# A nanobody against a bacterial Fe-S metabolism associated protein

The target is a bacterial Fe-S metabolism associated domain-containing protein, of which the sequence used here may be a single domain.

Target sequence: MSKIEKWRDEFSFLEGNDRLMYIIDLAKNKTSLPVELRTEDRLVKGCMSQIWIDVGLVEDIVRVYYDSDAMITKGITSVICDCFSDISLSEALAITRDDLNQLGIKELLTAQRRNGLSSLIGNIQTRLQRL

The binder is a 123-residue nanobody (VHH), numbered sequentially along its chain.

Starting binder: QVQLQESGGGLVQPGGSLRLSCAASGDFSDIFGMGWYRQAPGHQRELVAVKLSEDNELYTESVKGRFTISRDNARKMVYLQMNSLKPEDTAVYYCNAKARRRGGRPRTFETYWGQGTQVTVSS

This is the structural model for those sequences.
């Protein structure tokens, strides 16, 4: 089962505020970027909350590093980043926005946060393409 | 059609323990997740604990550390071990499940509820 399918299934069990509660819970105890690594270069443009992203390869496997200044944003970011992580670069490059729409997170968000989600996904995809 | 049957509710003193059980039966291809919700008089039904996958579960904050959800997939059972019970835990507890629909799209789930079991915590 792909990570996208795993998240989709888990979120589909929950409705409304329960999904948001889970997203916030996912942000707890997550590894954060040290403050010195929260650089302008890593900042995702076009988001109201601050989101930092970095992407790299370890033995041809994609690793995505992230942090955010708000719990709901950090939770959403963690799920999106996980979908791209621990797979090959070619697999990560094949993930589409339509694939990620299956998660059911977009429906929970205000219009401003939907724009931020789009910016986050685009930032990750651009960084993957530079590898 | 999935049917859910709760058992294990009752009257207990503060600080006591109860174990709720819920059995799923019926015509389904797969049960994805099972959990527990509760509703006290005058309140909306709220999530207590859900087993979202083999590795993931979610608890409402007020029960963390006191309640433990577990699942027996072979017997299609979900359990809620409730320790250190408080008067605020008094409610009807409902079993919940989502079952995968046969012959349809991969993500077609339907939600099922049990009839509820009363838990009363009073001195």
């Amino acid at each position: 089962m792909s990570k996208i399918e795993k998240w989709r299934d888990e979120f589909s069990f929950l409705e409304g505020n329960d999904r948001l509660m889970y997203i916030i819970d996912l942000a707890k105890n997550k590894t954060s970027l040290p403050v010195e690594l929260r650089t302008e270069d890593r900042l995702v443009k076009g988001c109201m909350s601050q989101i930092w992203i970095d992407v790299g390869l370890v033995e041809d496997i994609v690793r995505v590093y992230y942090d955010s200044d708000a719990m709901i944003t950090k939770g959403i970011t963690s799920v999106i980043c996980d979908c791209f992580s621990d797979i090959s670069l070619s697999e990560a490059l094949a993930i589409t926005r339509d694939d990620l729409n299956q998660l059911g997170i977009k429906e929970l968000l205000t219009a401003q946060r939907r724009n931020g989600l789009s910016s986050l996904i685009g930032n990750i995809q651009t960084r993957l393409q530079r590898l | 059609q999935v049917q859910l049957q709760e058992s294990g509710g009752g009257l207990v003193q503060p600080g006591g323990s109860l174990r709720l059980s819920c059995a799923a039966s019926g015509d389904f291809s797969d049960i994805f997740g099972m959990g527990w919700y509760r509703q006290a008089p005058g309140h909306q039904r709220e999530l207590v604990a859900v087993k979202l996958s083999e590795d993931n579960e979610l608890y409402t904050e007020s029960v963390k550390g006191r309640f433990t959800i577990s699942r027996d997939n072979a017997r299609k059972m979900v359990y809620l071990q409730m320790n250190s019970l408080k008067p605020e835990d008094t409610a009807v507890y409902y079993c919940n499940a989502k079952a995968r629909r046969r012959g349809g799209r991969p993500r077609t789930f339907e939600t099922y509820w049990g009839q509820g079991t009363q838990v009363t915590v009073s001195s």

The site lies near the target's N-terminus, on helical segments and an intervening loop. It combines the nonpolar side chains of Phe13, Leu14, Met21 and Tyr22 with the acidic Asp9, Glu10, Glu15, Asp18 and Asp25 and the basic Lys28. All structures and outcomes below come from computational prediction, and none was measured in a laboratory. Each variant is built on, and compared with, the best design so far, called the incumbent.

## The binder's loops around target Phe13

The first variant, Gly33Ala, changes a CDR1 residue that only grazes the target's Phe13. Carrying it, the binder is predicted to bind far worse than the incumbent, the starting design. No reliable pose emerges. The added methyl group may crowd its surroundings or constrain the backbone in this particular sequence, but the contacts do not settle the cause.

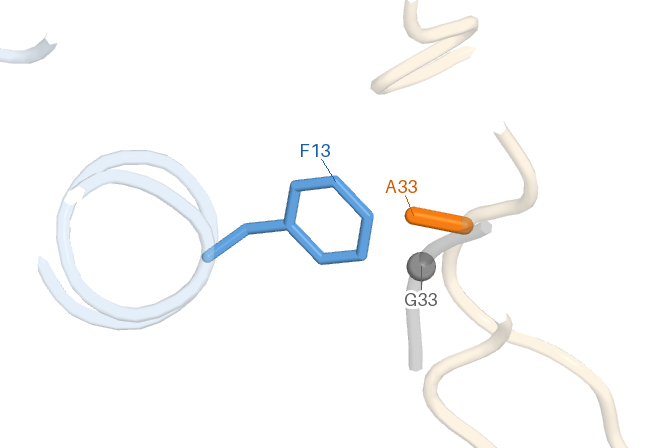
Gly33Ala beside target Phe13, with the old side chain in gray, the new one in orange and target residues in blue. These views use one predicted model apiece and draw its polar contacts as dashes; some don't hold up in repeat predictions, and the text doesn't count them.

Phe32Val + Leu52Met alters CDR1 and CDR2 together. The binder's Phe32 rests against the target's Asp9, Glu10 and Phe13, and its Leu52 against Glu10, Phe13, Leu14 and Tyr22. In this variant, predicted recognition of the target is poorer than in the incumbent, and the binder cannot be placed with confidence. Valine has less reach than phenylalanine and methionine is more flexible than leucine, so either could loosen the fit.

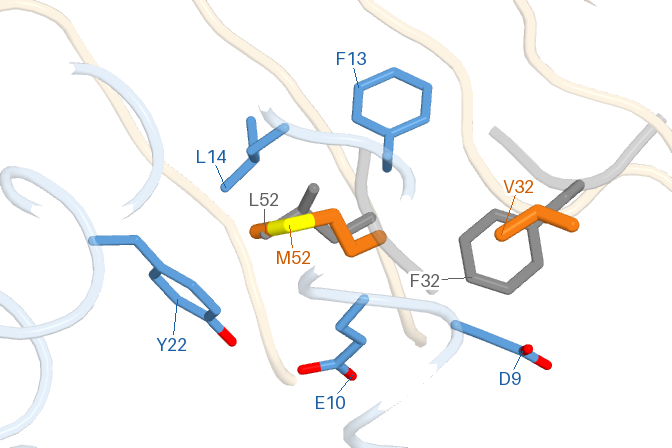
Phe32Val + Leu52Met with target Asp9, Glu10, Phe13, Leu14 and Tyr22.

Val50Tyr replaces a compact CDR2 side chain that packs against the target's Phe13. The mutation is a large predicted loss for binding and leaves no dependable pose. The likeliest explanation is that a phenol ring needs more room than is available beside the target's own ring.

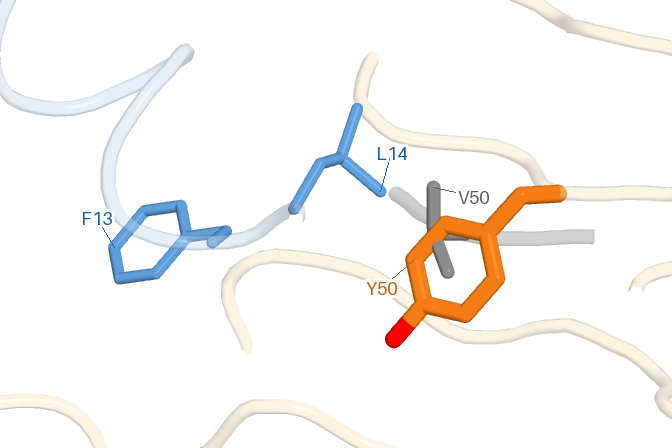
Val50Tyr near target Phe13 and Leu14.

Leu52Met + Lys98Met pairs the same CDR2 substitution with one in CDR3. The binder's Lys98 lies on the target's Phe13, donates a hydrogen bond to the Ser12 backbone and forms a salt bridge with Glu15. Together, the mutations appear to disfavor binding strongly in the prediction, and the pose is uncertain. Methionine cannot supply lysine's polar contacts, but the altered packing at position 52 could equally be responsible.

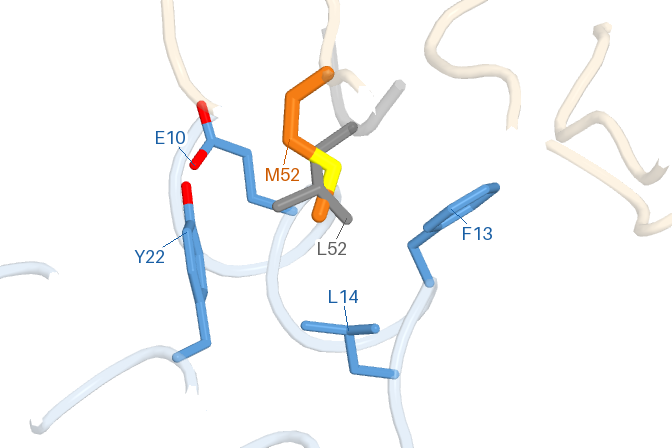
Leu52Met among target Glu10, Phe13, Leu14 and Tyr22.

Met34Trp + Asn96Asp changes residues in CDR1 and CDR3 that each brush the target's Phe13. With both, the binder is expected to bind far worse than the incumbent, and no trustworthy complex results. Tryptophan may be too bulky for a position that usually faces the nanobody's core, while aspartate would bring a charge close to a nonpolar ring.

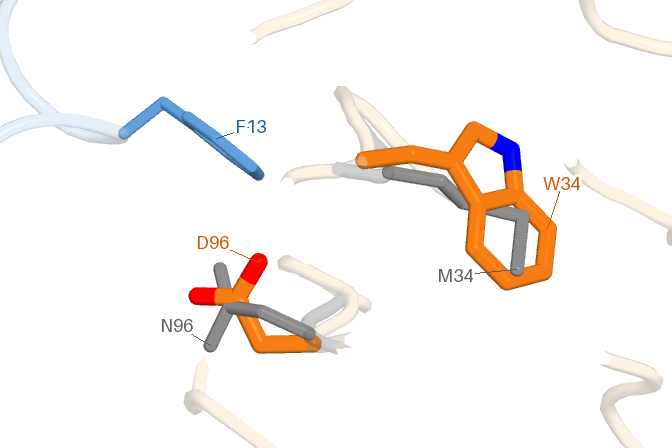
Met34Trp + Asn96Asp near target Phe13, with the variant laid onto the earlier design's pose.

## The acidic patch at target Asp9 and Glu10

Ser53Val + Asn56Gln concerns CDR2 residues that both pack against the target's Glu10 and hydrogen-bond to it. Modelled recognition is much poorer than in the incumbent, with no settled pose. Valine swaps a hydroxyl for branched bulk, and glutamine moves the amide farther out. Either might spoil a close fit around the carboxylate.

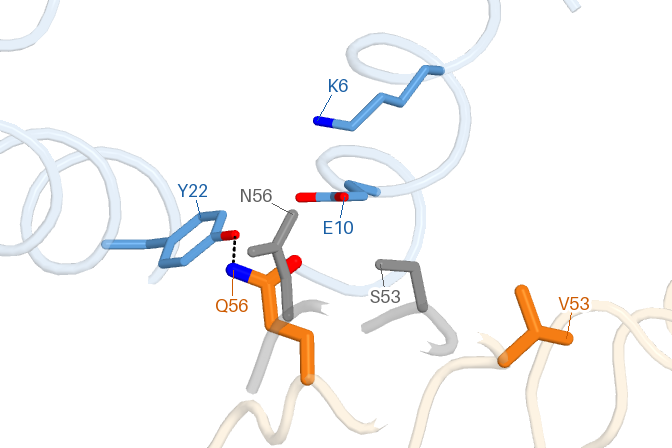
Ser53Val + Asn56Gln with target Lys6, Glu10 and Tyr22.

Phe32Lys + Glu57Thr replaces the CDR1 ring lying on the target's Asp9, Glu10 and Phe13, along with a CDR2 glutamate that has no steady contact. The pair is a predicted gain for binding and becomes the incumbent. The binder's Lys32 packs against the target's Asp9 and forms a salt bridge with it, while Thr57 lightly touches Asp25. Both mutations make the binder less negative, which plausibly suits this acidic surface, though their contributions cannot be separated.

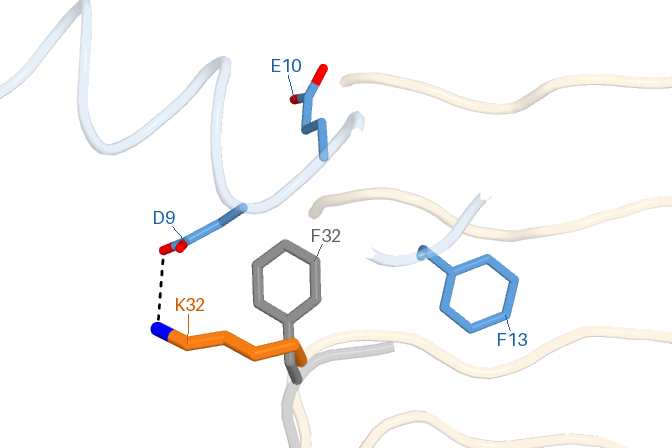
Phe32Lys beside target Asp9, Glu10 and Phe13.

Lys32Gln + Gly35Leu changes the lysine now paired with the target's Asp9 and a CDR1 glycine at the fringe of Phe13. Taken together, these appear to disfavor predicted binding heavily. The binder no longer has a well-defined pose. Glutamine gives up the positive charge, and leucine adds bulk where there may be no room for it.

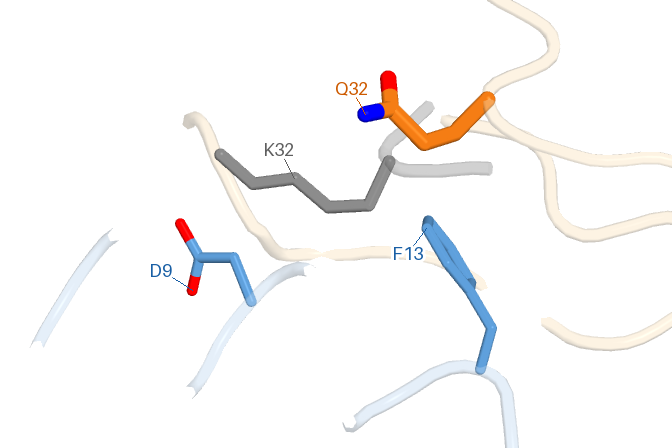
Lys32Gln near target Asp9 and Phe13.

## Position 33 and the CDR3 loop

In Gly33Phe + Arg107Val, the binder's glycine is the one skimming the target's Phe13. Its Arg107, in CDR3, forms a salt bridge with the target's Glu5 but also lies against the like-charged Arg8. Carrying both mutations, the binder is computed to bind far worse than the incumbent. Phe33 packs on the target's Asp9, Glu10 and Phe13, Val107 makes no steady contact, and the binder's Ser53 and Asn56 stop packing on Glu10. The ring may be winning its contacts by displacing CDR2.

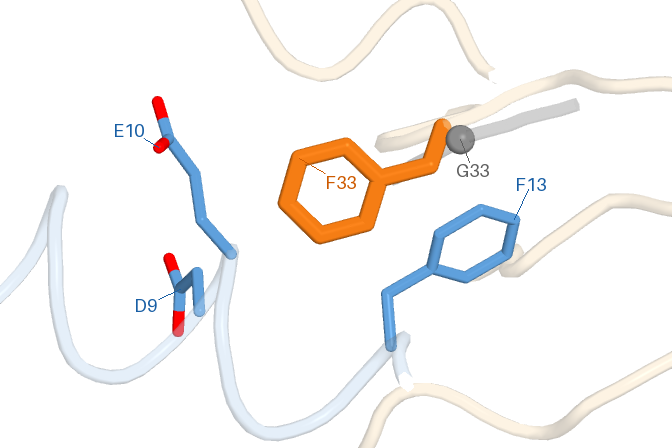
Gly33Phe against target Asp9, Glu10 and Phe13.

Gly33Glu places an acid at the same position beside the target's Phe13. In this variant, predicted recognition falls well below the incumbent's, and no convincing pose is found. The side chain is probably too large, and its charge would face the target's Asp9 and Glu10.

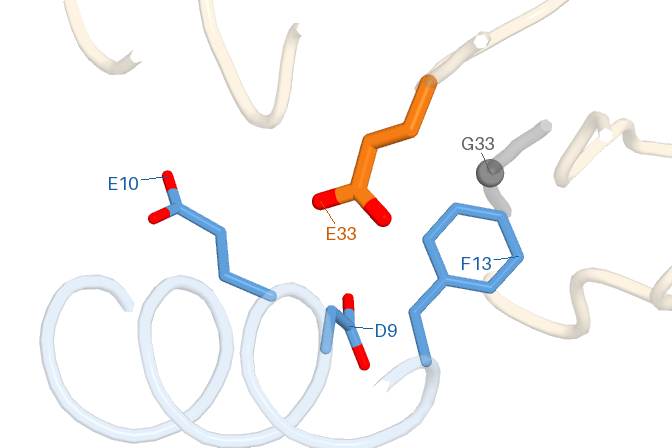
Gly33Glu near target Asp9, Glu10 and Phe13.

Gly33Ala + Arg107Gly revisits alanine next to the target's Phe13 and removes the arginine that contacts Glu5 and Arg8. The combination is a modelled gain for binding and is carried forward as the incumbent. The binder's Ala33 packs on the target's Phe13, Gly107 has no steady contact, and Lys32 loses its salt bridge to Asp9.

Gly33Ala alone was strongly unfavorable in the starting design, so its effect may depend on the changes at binder positions 32, 57 and 107. Alternatively, the gain may come from Gly107, which could free the loop and relieve repulsion from the target's Arg8.

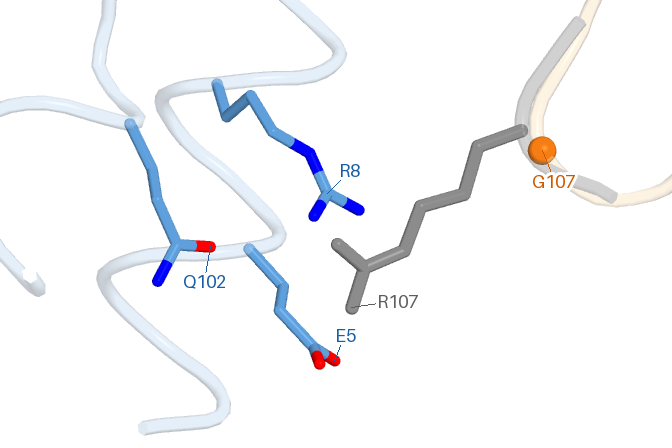
Arg107Gly with target Glu5, Arg8 and Gln102.

## CDR2 and CDR3 on either side of target Phe13

Ser53Gly + Lys98His removes a hydroxyl bonded to the target's Glu10 and replaces a lysine whose remaining contact is with Phe13. The pair appears to be about binding-neutral in the prediction, so the incumbent stays. Gly53 barely reaches the target's Glu10, while His98 keeps the packing on Phe13. This suggests that the serine's hydrogen bond and the lysine's full charge are dispensable here, unless the two effects offset each other.

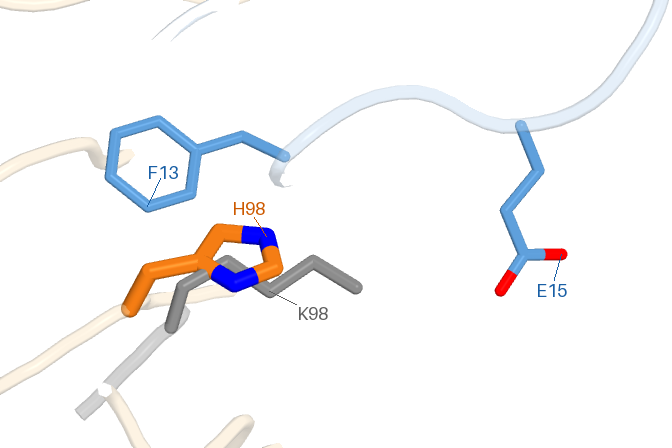
Lys98His beside target Phe13 and Glu15.

Leu52Glu + Tyr59His changes the leucine seated among the target's Glu10, Phe13, Leu14 and Tyr22, and a CDR2 tyrosine in marginal contact with Met21. With these, the binder is predicted to bind far worse than the incumbent, and its placement is unreliable. A carboxylate buried among nonpolar groups and next to the target's Glu10 is a plausible cause, although the histidine may contribute.

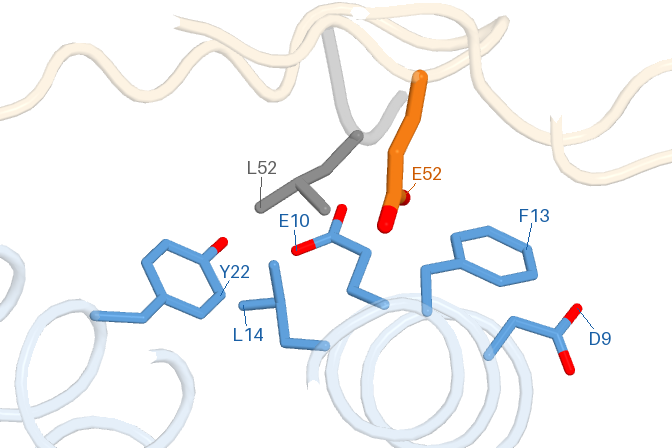
Leu52Glu among target Asp9, Glu10, Phe13, Leu14 and Tyr22, with the variant laid onto the earlier design's pose.

Glu110Asp shortens a CDR3 side chain that has no steady contact with the target. Computed recognition improves over the incumbent, and this variant takes its place. Asp110 makes no steady contact either, so the contacts do not explain the result. An indirect effect on loop shape is possible, since the binder's neighboring Phe109 packs on the target.

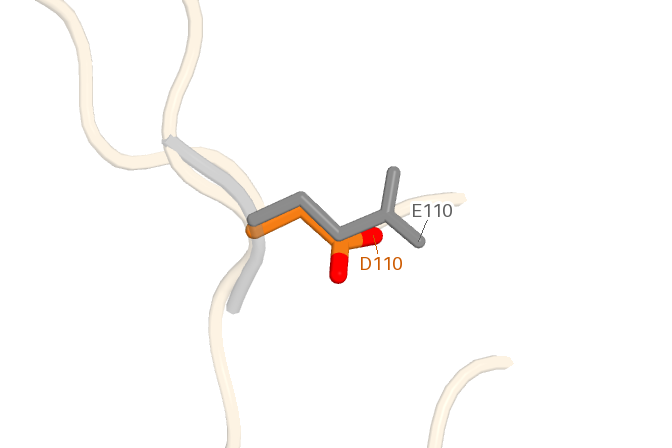
Glu110Asp, with no target residue close enough to be drawn.

Leu52Phe + Gly107Asp enlarges the residue packed on the target's Glu10, Phe13, Leu14 and Tyr22, and adds a charge at a CDR3 position without steady contact. The pair is a large predicted loss for binding. Phe52 keeps leucine's partners and Asp107 finds none. However, the binder's Ser53 loses its hydrogen bond and packing with the target's Glu10, and its Phe109 leaves Phe13. The larger ring may push its neighbors off the surface, or the aspartate may reshape CDR3.

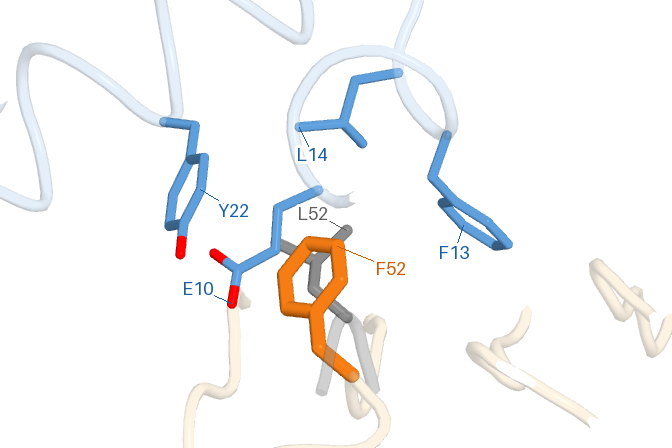
Leu52Phe with target Glu10, Phe13, Leu14 and Tyr22.

Ser53Ala + Phe109Ala trims the serine bonded to the target's Glu10 and the CDR3 ring that covers Asp9 and Phe13. Jointly, they appear to disfavor modelled binding strongly, and the incumbent is retained. Ala53 packs on the target's Phe13 instead, Ala109 makes no steady contact, and the binder's Asn56 no longer packs on Glu10. Because glycine was tolerated at position 53 alongside His98, the missing ring is the likelier cause, though neither mutation was tested alone.

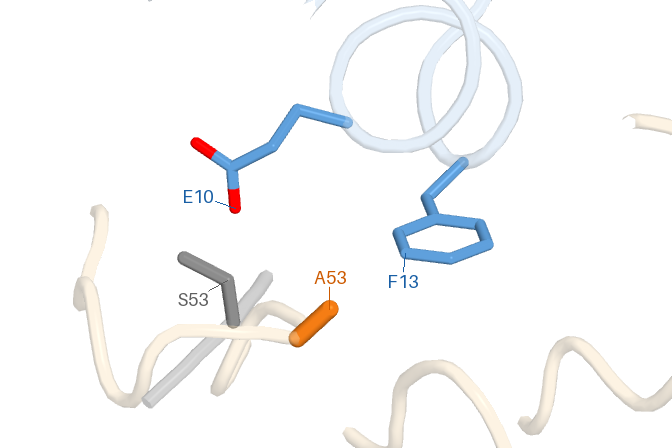
Ser53Ala near target Glu10 and Phe13.

## The interface as a whole

The best design carries Phe32Lys + Gly33Ala + Glu57Thr + Arg107Gly + Glu110Asp. It is predicted to bind far better than the starting design, and its interface is modelled with confidence.

Final binder: QVQLQESGGGLVQPGGSLRLSCAASGDFSDIKAMGWYRQAPGHQRELVAVKLSEDNTLYTESVKGRFTISRDNARKMVYLQMNSLKPEDTAVYYCNAKARRRGGRPGTFDTYWGQGTQVTVSS

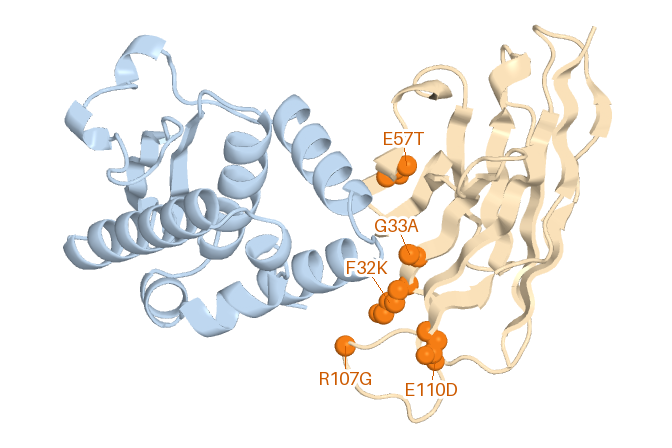
The whole final complex, with the target in pale blue, the binder in pale orange and side chains that differ from the start as orange spheres.

The predictions favor a binder that encloses the target's Phe13, here with Lys32, Ala33, Leu52, Lys98 and Phe109. Binder position 52 seems to need a medium-sized aliphatic side chain, since every variant replacing leucine fared worse, although each carried a second mutation. Position 109 appears to want an aromatic ring, and position 98 accepts lysine or histidine. Position 33 should stay small, with alanine favored only in the company of other changes.

Around this center, the favored design offers the small polar Ser53 and Asn56 to the target's Glu10, with Asn56 also hydrogen-bonding to Tyr22. The binder's Leu58 covers the target's Leu14, Met21, Tyr22 and Asp25. From the framework, Leu47 rests on the target's Asp18, while Glu61 and Lys64 form salt bridges with Lys28 and Asp25, respectively. Thr57, Gly107 and Asp110 accompany predicted gains with little or no direct contact.

The predictions argue against bulky side chains at binder positions 33 and 50 and, less certainly, at 34, 35 and 52. They also disfavor acidic residues facing the target's Asp9 and Glu10, and new contacts that come at the expense of the close fit around Glu10 and Phe13.